User: The target is a bacterial Roadblock/LAMTOR2 domain-containing protein: MEEVLRKLDKEMGVTGSAIVSKDGLIIASALDQDEESIAGMAASVFQNASTTSGIMAIGTIGMITLEGDKGKAFMIDLPDAFLVVLTNSEVNLGRLRIEIRKAANQLRTQM
The starting design is a 64-residue minibinder: MSLKRFLKKLLIYLVFGPAIEKGLLKEVTVIFLPEDEDEEDEEVTLDPKELEEMKDIMEKIANN

Predicted complex (target, then binder):
């Protein structure tokens, strides 16, 4: 798992990444700071959106992308976990989405 | 706009709308996995312009 995070962190614009349980516990981390806060917030966001989607009967959420002024956050669904990727605001979304998909697929083979 | 796509935008509006309105987020994109394997992932985005459109729709519903 940590090897996948290290490879992902080498991509231009990625500032950190982690694998988080659906309960908000860190499974693996390549974050510099605020690991527990980031994990808890990411789990809360993803689970809230997923629960709402289930209540509304509109489908399964595979990925959430949040774009702010200073950077972007990606949360990708995995078995019993999710992948969090943090980036600067300059990242190329098309290229990054490809690399995130590769990383998620590799993680699914290890889980 | 189809009912399913409207409901997906509504979900994003309900969960992330306050953050977009406060300026904390500029845009939110959610990828929904297909029910049918013959279909592709559906990507749904909400930005400030679409947030205002959704608010107008909700106001019209509330007034009817």
């Amino acid at each position: 798992m940590e090897e996948v995070l290290r490879k992902l962190d080498k991509e231009m614009g990625v500032t950190g990444s982690a694998i988080v349980s659906k309960d908000g516990l860190i499974i693996a981390s390549a974050l510099d700071q605020d690991e527990e806060s980031i994990a808890g917030m990411a789990a809360s966001v993803f689970q809230n959106a997923s629960t709402t989607s289930g209540i509304m009967a509109i489908g399964t959420i595979g990925m959430i992308t949040l774009e702010g002024d200073k950077g972007k956050a990606f949360m990708i669904d995995l078995p019993d976990a999710f992948l969090v990727v943090l980036t600067n605001s300059e990242v190329n979304l098309g290229r990054l989405r490809i690399e995130i998909r590769k990383a998620a697929n590799q993680l699914r083979t290890q889980m | 706009m189809s009912l399913k796509r409207f409901l997906k935008k509504l979900l994003i509006y309900l969960v992330f709308g306050p953050a977009i309105e406060k300026g904390l987020l500029k845009e939110v994109t959610v990828i929904f996995l297909p029910e049918d394997e013959d279909e592709e992932d559906e990507e749904v985005t909400l930005d400030p312009k679409e947030l205002e459109e959704m608010k107008d729709i909700m106001e019209k519903i509330a007034n009817n």
Where do they meet?

Advisor: The binder's first helix lies against a target helix bearing Ala49, Thr52, Ser53 and Met56, and against Ile58 in the following loop. The binder's first strand pairs with the target strand running from Gly62 to Glu67. Binder Lys26 and Glu43 form salt bridges with target Asp69 and Arg97, respectively. All structures and binding effects here come from computation, not measurement.

Each round mutates the template, meaning the best design so far.

User: Round 1 combines F16W and F32V. Binder Phe16, in the first helix, touches target Val45, Ile64 and Leu66, while Phe32, in the first strand, touches target Ile58 and Ile61. Verdict?

Advisor: Detrimental, as predicted against the template. Trp16 adds target Ala49, but Val32 trades Ile61 for Gly59, and binder Val30 loses target Ile64. The bulkier ring may crowd the interface, or valine may leave a gap.

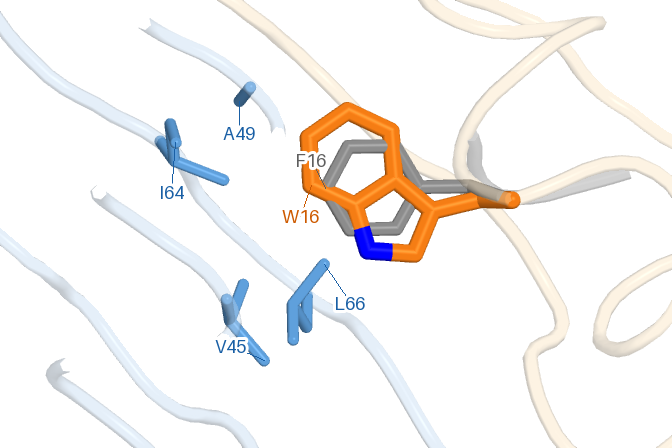
F16W beside target Val45, Ala49, Ile64 and Leu66, with the old side chain gray, the new one orange and target residues blue. Dashes in these pictures mark polar contacts in a single prediction; some don't hold up in repeat predictions, and the text doesn't count them.

User: Round 2 tries F16Y alone, at the same ring between target Val45, Ile64 and Leu66. Should it count as a downgrade?

Advisor: Yes, a predicted downgrade. Tyr16 loses target Ile64, and binder Leu7 and Val15 lose target Met56 and Thr52. This nonpolar patch probably has little room for a hydroxyl and no good partner for it.

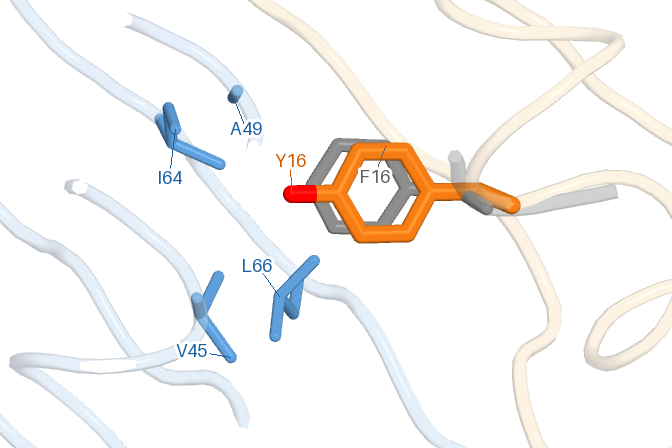
F16Y with target Val45, Ala49, Ile64 and Leu66.

User: Round 3 pairs L25K with E27R. Binder Leu25, in a loop, rests on target Leu66. Glu27, in the first strand, hydrogen-bonds backbone to backbone with target Glu67, bringing like charges close. Is this variant worse at binding?

Advisor: Yes, it is predicted to be worse. Arg27 keeps the backbone bond and removes the like-charge pairing, but Lys25 leaves Leu66 and only grazes target Glu67 and Asp69. Losing that hydrophobic contact may outweigh any electrostatic gain.

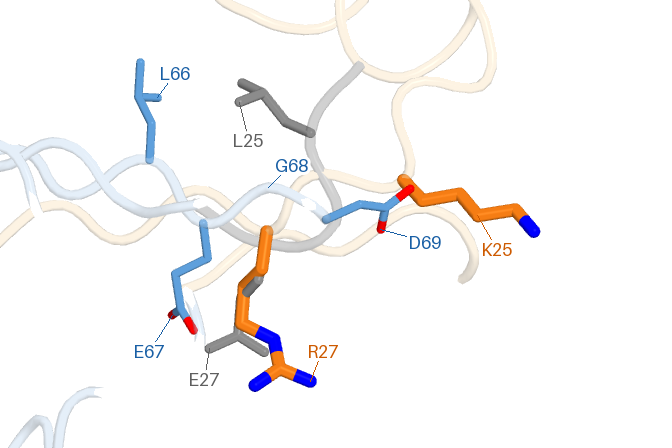
E27R and L25K near target Leu66, Glu67, Gly68 and Asp69.

User: Round 4 brings V28I and I31P to the first strand. Binder Val28 touches target Leu66, while Ile31 lies against target Met63 and makes backbone hydrogen bonds with Gly62 and Met63. Should the pair be avoided?

Advisor: Yes, predicted binding drops sharply, and no reliable bound arrangement emerges. Proline lacks the backbone NH used in strand pairing, making it the likelier cause, though V28I is not tested separately.

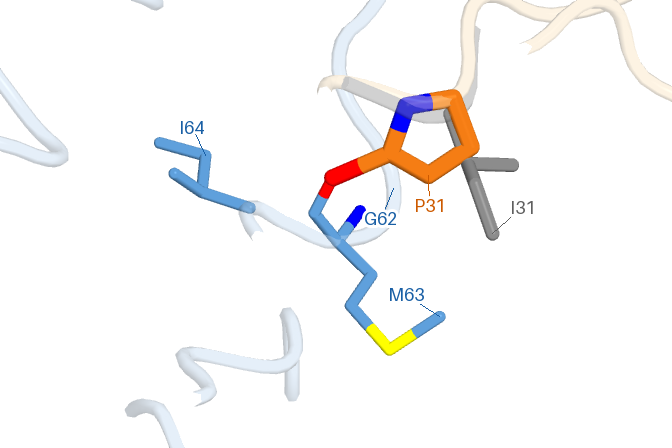
I31P beside target Gly62, Met63 and Ile64.

User: Round 5 combines V15I and L25K. Binder Val15, in the first helix, meets target Ala49 and Thr52, and Leu25 meets target Leu66. Harmful or helpful?

Advisor: Very harmful in the prediction, which cannot place the binder with confidence. The earlier variant containing L25K still docks, so isoleucine may be too large for this close approach between helices, at least once the Leu25 contact is gone.

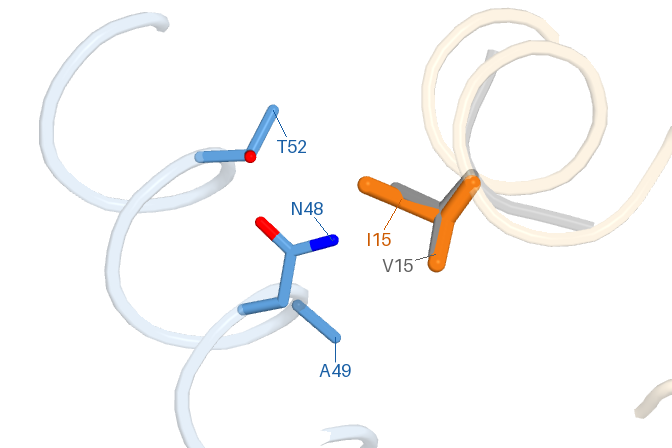
V15I near target Asn48, Ala49 and Thr52.

User: Round 6 has E27Y and V28S. Binder Glu27 pairs with target Glu67, and Val28 sits against target Leu66. Is it an upgrade?

Advisor: No, a predicted downgrade. Tyr27 adds a hydrogen bond to Glu67, but Ser28 scarcely reaches target Thr65 and Leu66. Binder Val15 and Val30 also lose target Thr52 and Ile64. Small, polar serine probably leaves the hydrophobic seam underfilled.

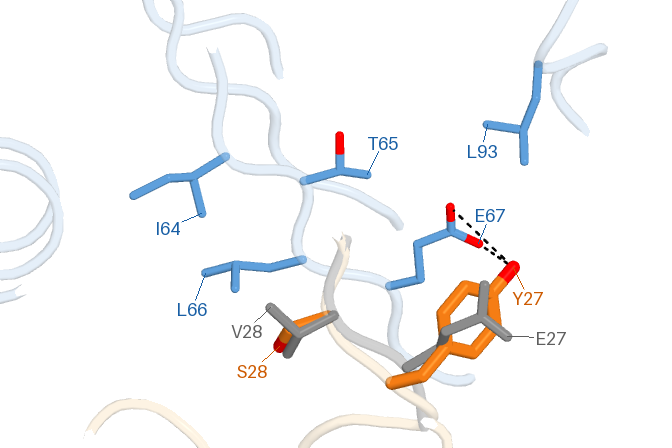
E27Y and V28S with target Ile64, Thr65, Leu66, Glu67 and Leu93.

User: Round 7 joins F16W with V28L. Binder Phe16 and Val28 both touch target Leu66, and Phe16 also reaches Val45 and Ile64. Verdict?

Advisor: Strongly detrimental by prediction, with no trustworthy model of the complex. Enlarging two side chains that share one patch may overfill it. Leucine also favors strands less than valine does.

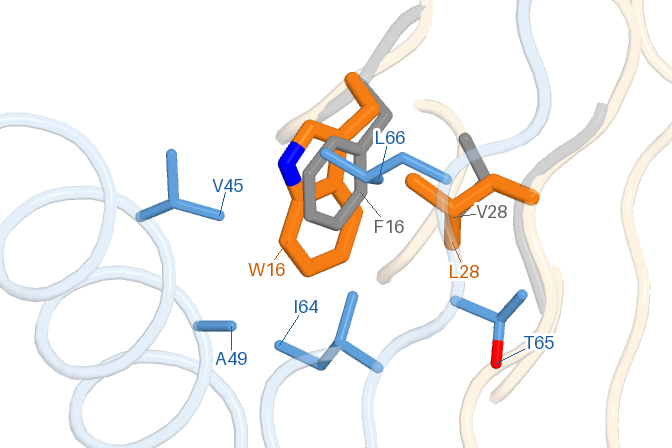
F16W and V28L around target Val45, Ala49, Ile64, Thr65 and Leu66.

User: Round 8 is E27K alone, replacing the binder glutamate that lies against target Glu67. Should that be considered a downgrade?

Advisor: No, a predicted upgrade, and it becomes the template. Lys27 keeps the backbone bond and the contact with Glu67. No salt bridge appears, so relief of charge repulsion is the likely benefit. Arginine and tyrosine remove that repulsion too, but their accompanying mutations may have masked it.

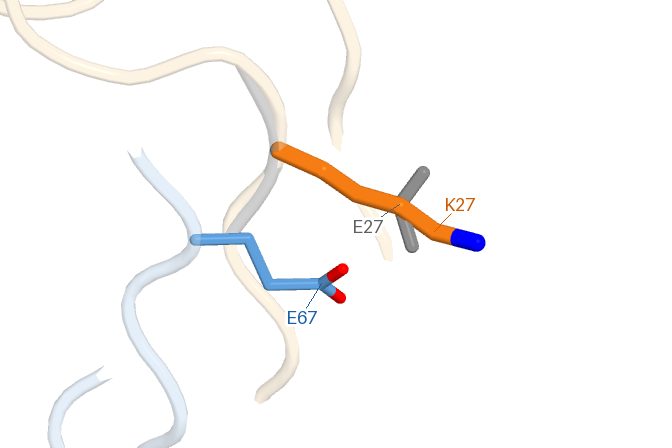
E27K beside target Glu67.

User: Round 9 tries Y13F. Binder Tyr13 is in the first helix and has no stable contact with the target. Is the variant worse at binding?

Advisor: No, it is predicted to be about equivalent, so the template stays. Phe13 makes no lasting contact either, which suggests the hydroxyl matters little to the interface.

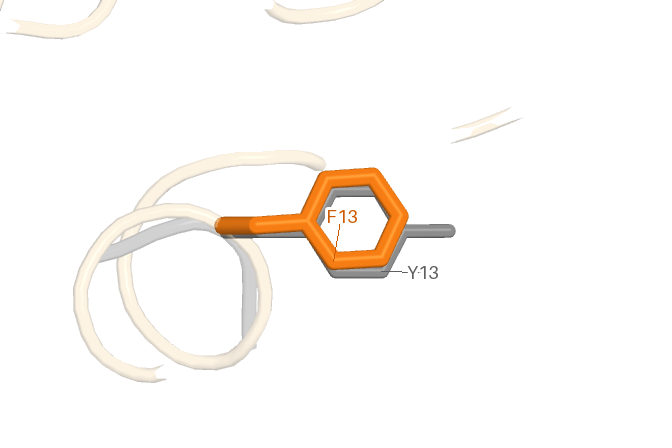
Y13F, with no target residue close enough to be drawn.

User: Round 10 combines L7M and I31Y. Binder Leu7, in the first helix, touches target Met56 and Ile58. Ile31 pairs with the target strand and touches its Met63. Should these be avoided?

Advisor: Not necessarily; the prediction is neutral, and the template is unchanged. Met7 only brushes its partners, while Tyr31 keeps the backbone bonds and adds target Arg97. The salt bridge to Arg97 passes from binder Glu43 to Asp41. Gains and losses may cancel.

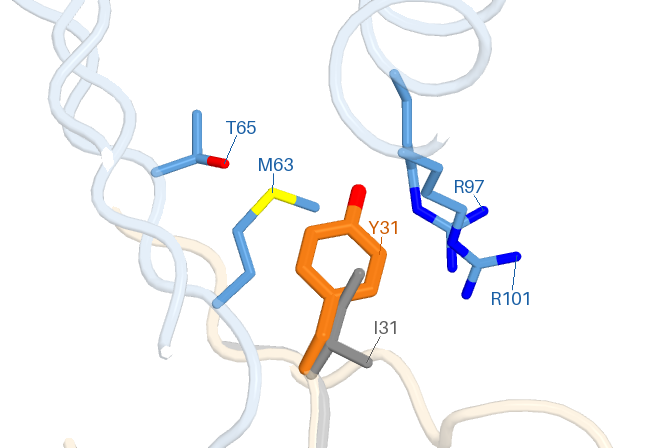
I31Y near target Met63, Thr65, Arg97 and Arg101.

User: Round 11 has I31V and F32L. Binder Ile31 lies on target Met63, and Phe32 on target Ile58 and Ile61. Harmful or helpful?

Advisor: Harmful, according to the prediction. Both replacements keep their partners and the backbone bonds survive, though binder Leu7 loses target Met56. The smaller side chains probably bury less surface, but their effects cannot be separated.

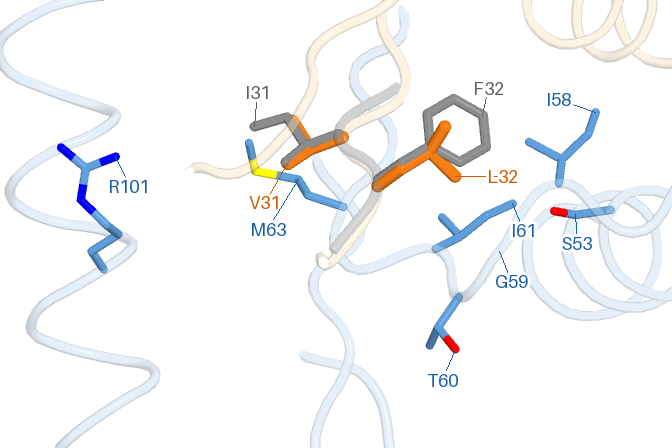
I31V and F32L among target Ser53, Ile58, Gly59, Thr60, Ile61, Met63 and Arg101.

User: Round 12 makes L25H, at the binder loop position touching target Leu66. Is it an upgrade?

Advisor: No, a predicted downgrade. His25 still touches Leu66, and binder Ile31 gains target Arg97, so the contacts alone do not explain it. Like lysine, histidine is more polar than leucine and probably a poorer match for this hydrophobic neighbor.

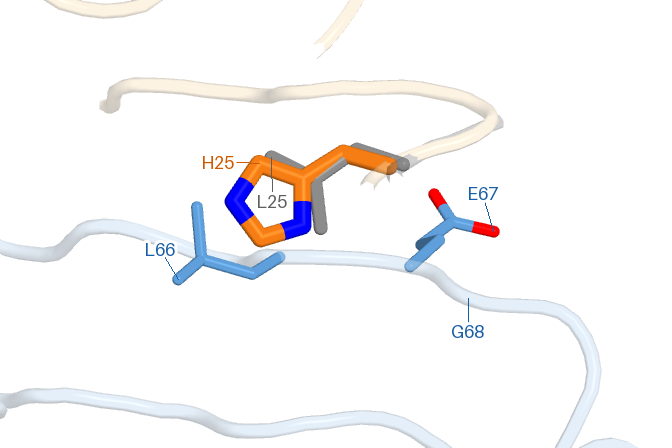
L25H beside target Leu66, Glu67 and Gly68.

User: Round 13 pairs K8R with L51F. Binder Lys8, in the first helix, leans on target Ile58. Leu51, in the second helix, has no steady target contact. Verdict?

Advisor: Beneficial in the prediction, and both mutations enter the template. Arg8 keeps the Ile58 contact and hydrogen-bonds to that residue's backbone, although binder Phe32 loses Ile58. Phe51 stays off the interface. The new bond is a plausible cause, but an effect of Phe51 on the binder's fold cannot be excluded.

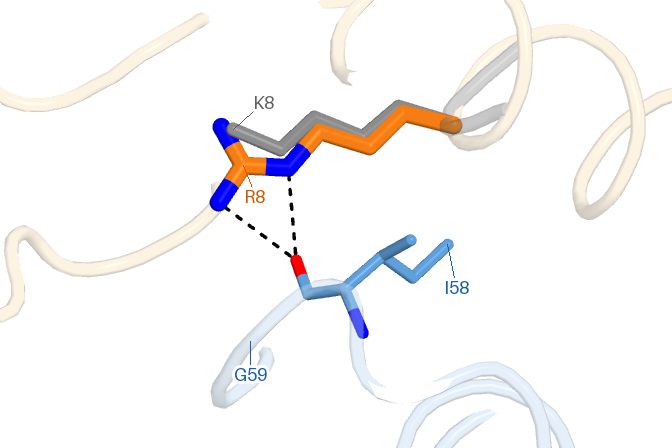
K8R with target Ile58 and Gly59.

User: Round 14 tries L11F. Binder Leu11, in the first helix, nestles among target Thr52, Ser53, Met56 and Ile58. Is that a downgrade?

Advisor: Yes, a predicted downgrade. Phe11 additionally reaches target Ala49 and Ile61, and binder Phe32 regains Ile58, but binder Leu7 loses both Met56 and Ile58. The ring probably wedges its neighbor away from the target.

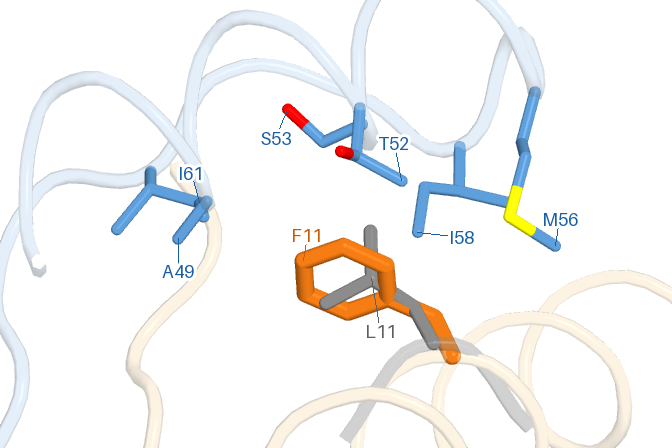
L11F among target Ala49, Thr52, Ser53, Met56, Ile58 and Ile61.

User: Round 15 combines L10F and T45S. Binder Leu10, in the first helix, only skims target Met56 in this template. Binder Thr45, in the second strand, has no persistent target contact. Is the variant worse at binding?

Advisor: No, it is predicted to be better, and both mutations are carried forward. Phe10 still only skims Met56, and Ser45 stays clear of the target. The contacts do not explain the gain, and neither mutation can be credited alone.

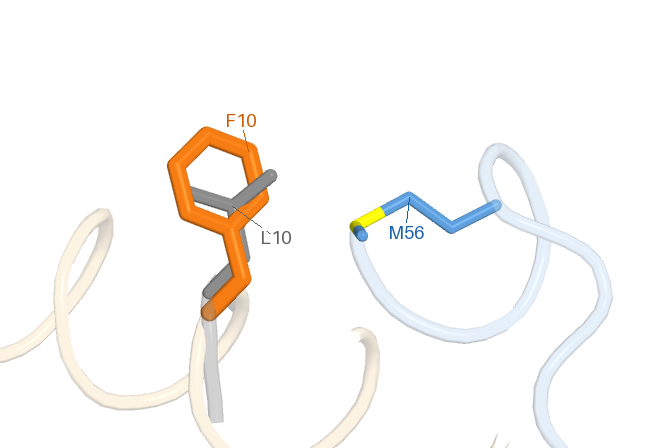
L10F near target Met56.

User: Round 16 puts L11F on this updated template, where binder Leu11 still touches target Thr52, Ser53, Met56 and Ile58. Should it be avoided?

Advisor: Yes, predicted binding drops. Phe11 again adds target Ala49 and Ile61 while binder Leu7 loses Met56 and Ile58, and this time binder Val30 also loses target Ile64. The repeat supports the inference that this pocket is sized for leucine.

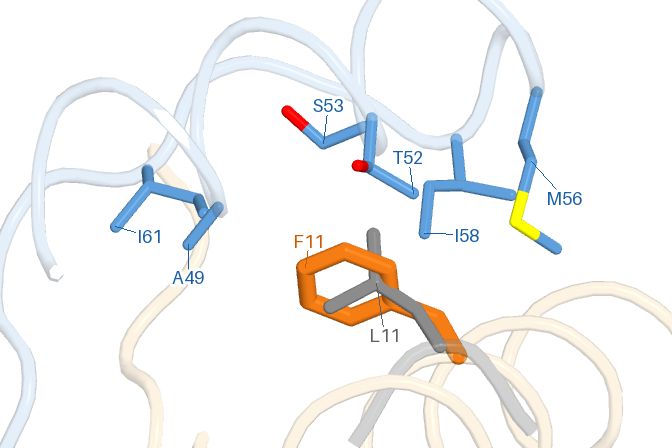
L11F with target Ala49, Thr52, Ser53, Met56, Ile58 and Ile61.

User: Round 17 has L7K and V28F. Binder Leu7 touches target Met56 and Ile58, and Val28 touches target Leu66. Harmful or helpful?

Advisor: Very harmful, as modelled. Lys7 keeps Ile58 but loses Met56, while Phe28 still touches Leu66. A charge on this hydrophobic face, a bulky ring in the strand seam, or both could be responsible.

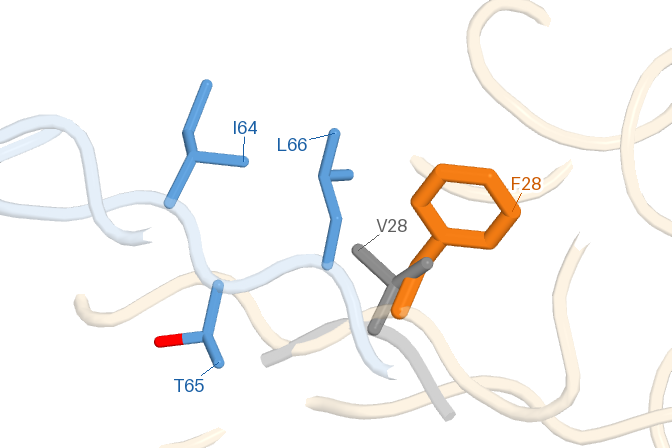
V28F beside target Ile64, Thr65 and Leu66.

User: Which design comes out best overall?

Advisor: The round 15 template, carrying K8R, L10F, E27K, T45S and L51F. It is predicted to bind far better than the starting design, with a confidently modelled interface.
Its sequence is: MSLKRFLRKFLIYLVFGPAIEKGLLKKVTVIFLPEDEDEEDEEVSLDPKEFEEMKDIMEKIANN

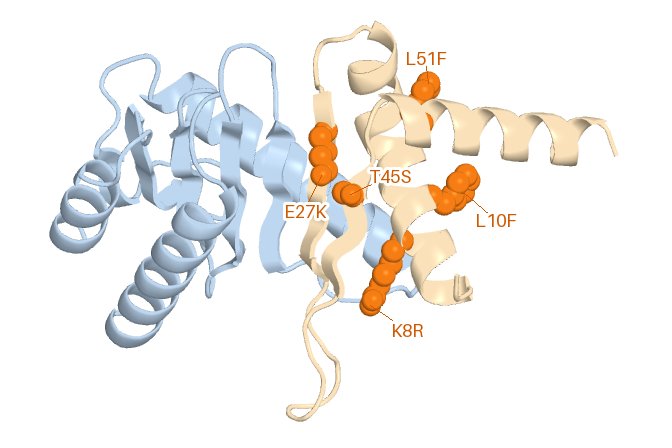
The whole final complex, with the target pale blue, the binder pale orange and side chains that differ from the start as orange spheres.

User: What does this target want from a binder?

Advisor: The predictions favor an unbroken backbone pairing, with binder residues 26 to 33 running along target Thr60 to Glu67. Beside it, they favor closely fitted hydrophobic side chains. Binder Leu7 and Leu11 cover the region around target Met56 and Ile58, Val15 meets Thr52, and Val30 and Phe32 meet Ile61. Binder Phe16, Leu25 and Val28 gather around target Leu66.

At the edges, they favor lysine over glutamate at binder position 27, opposite target Glu67. The best design also has Arg8 bonding to the target's Ile58 backbone, and keeps the salt bridges from binder Lys26 and Glu43 to target Asp69 and Arg97. Position 13 tolerates phenylalanine, and position 31 appears to accept tyrosine.

Single mutations argue against phenylalanine at binder position 11, tyrosine at 16 and histidine at 25. Paired mutations, less conclusively, argue against proline in the paired strand, lysine at 7 or 25, extra bulk at 15 or 16, smaller side chains at 31 and 32, and replacing Val28. Touching more target residues is not enough: the predictions favor side chains that fit without displacing their neighbors.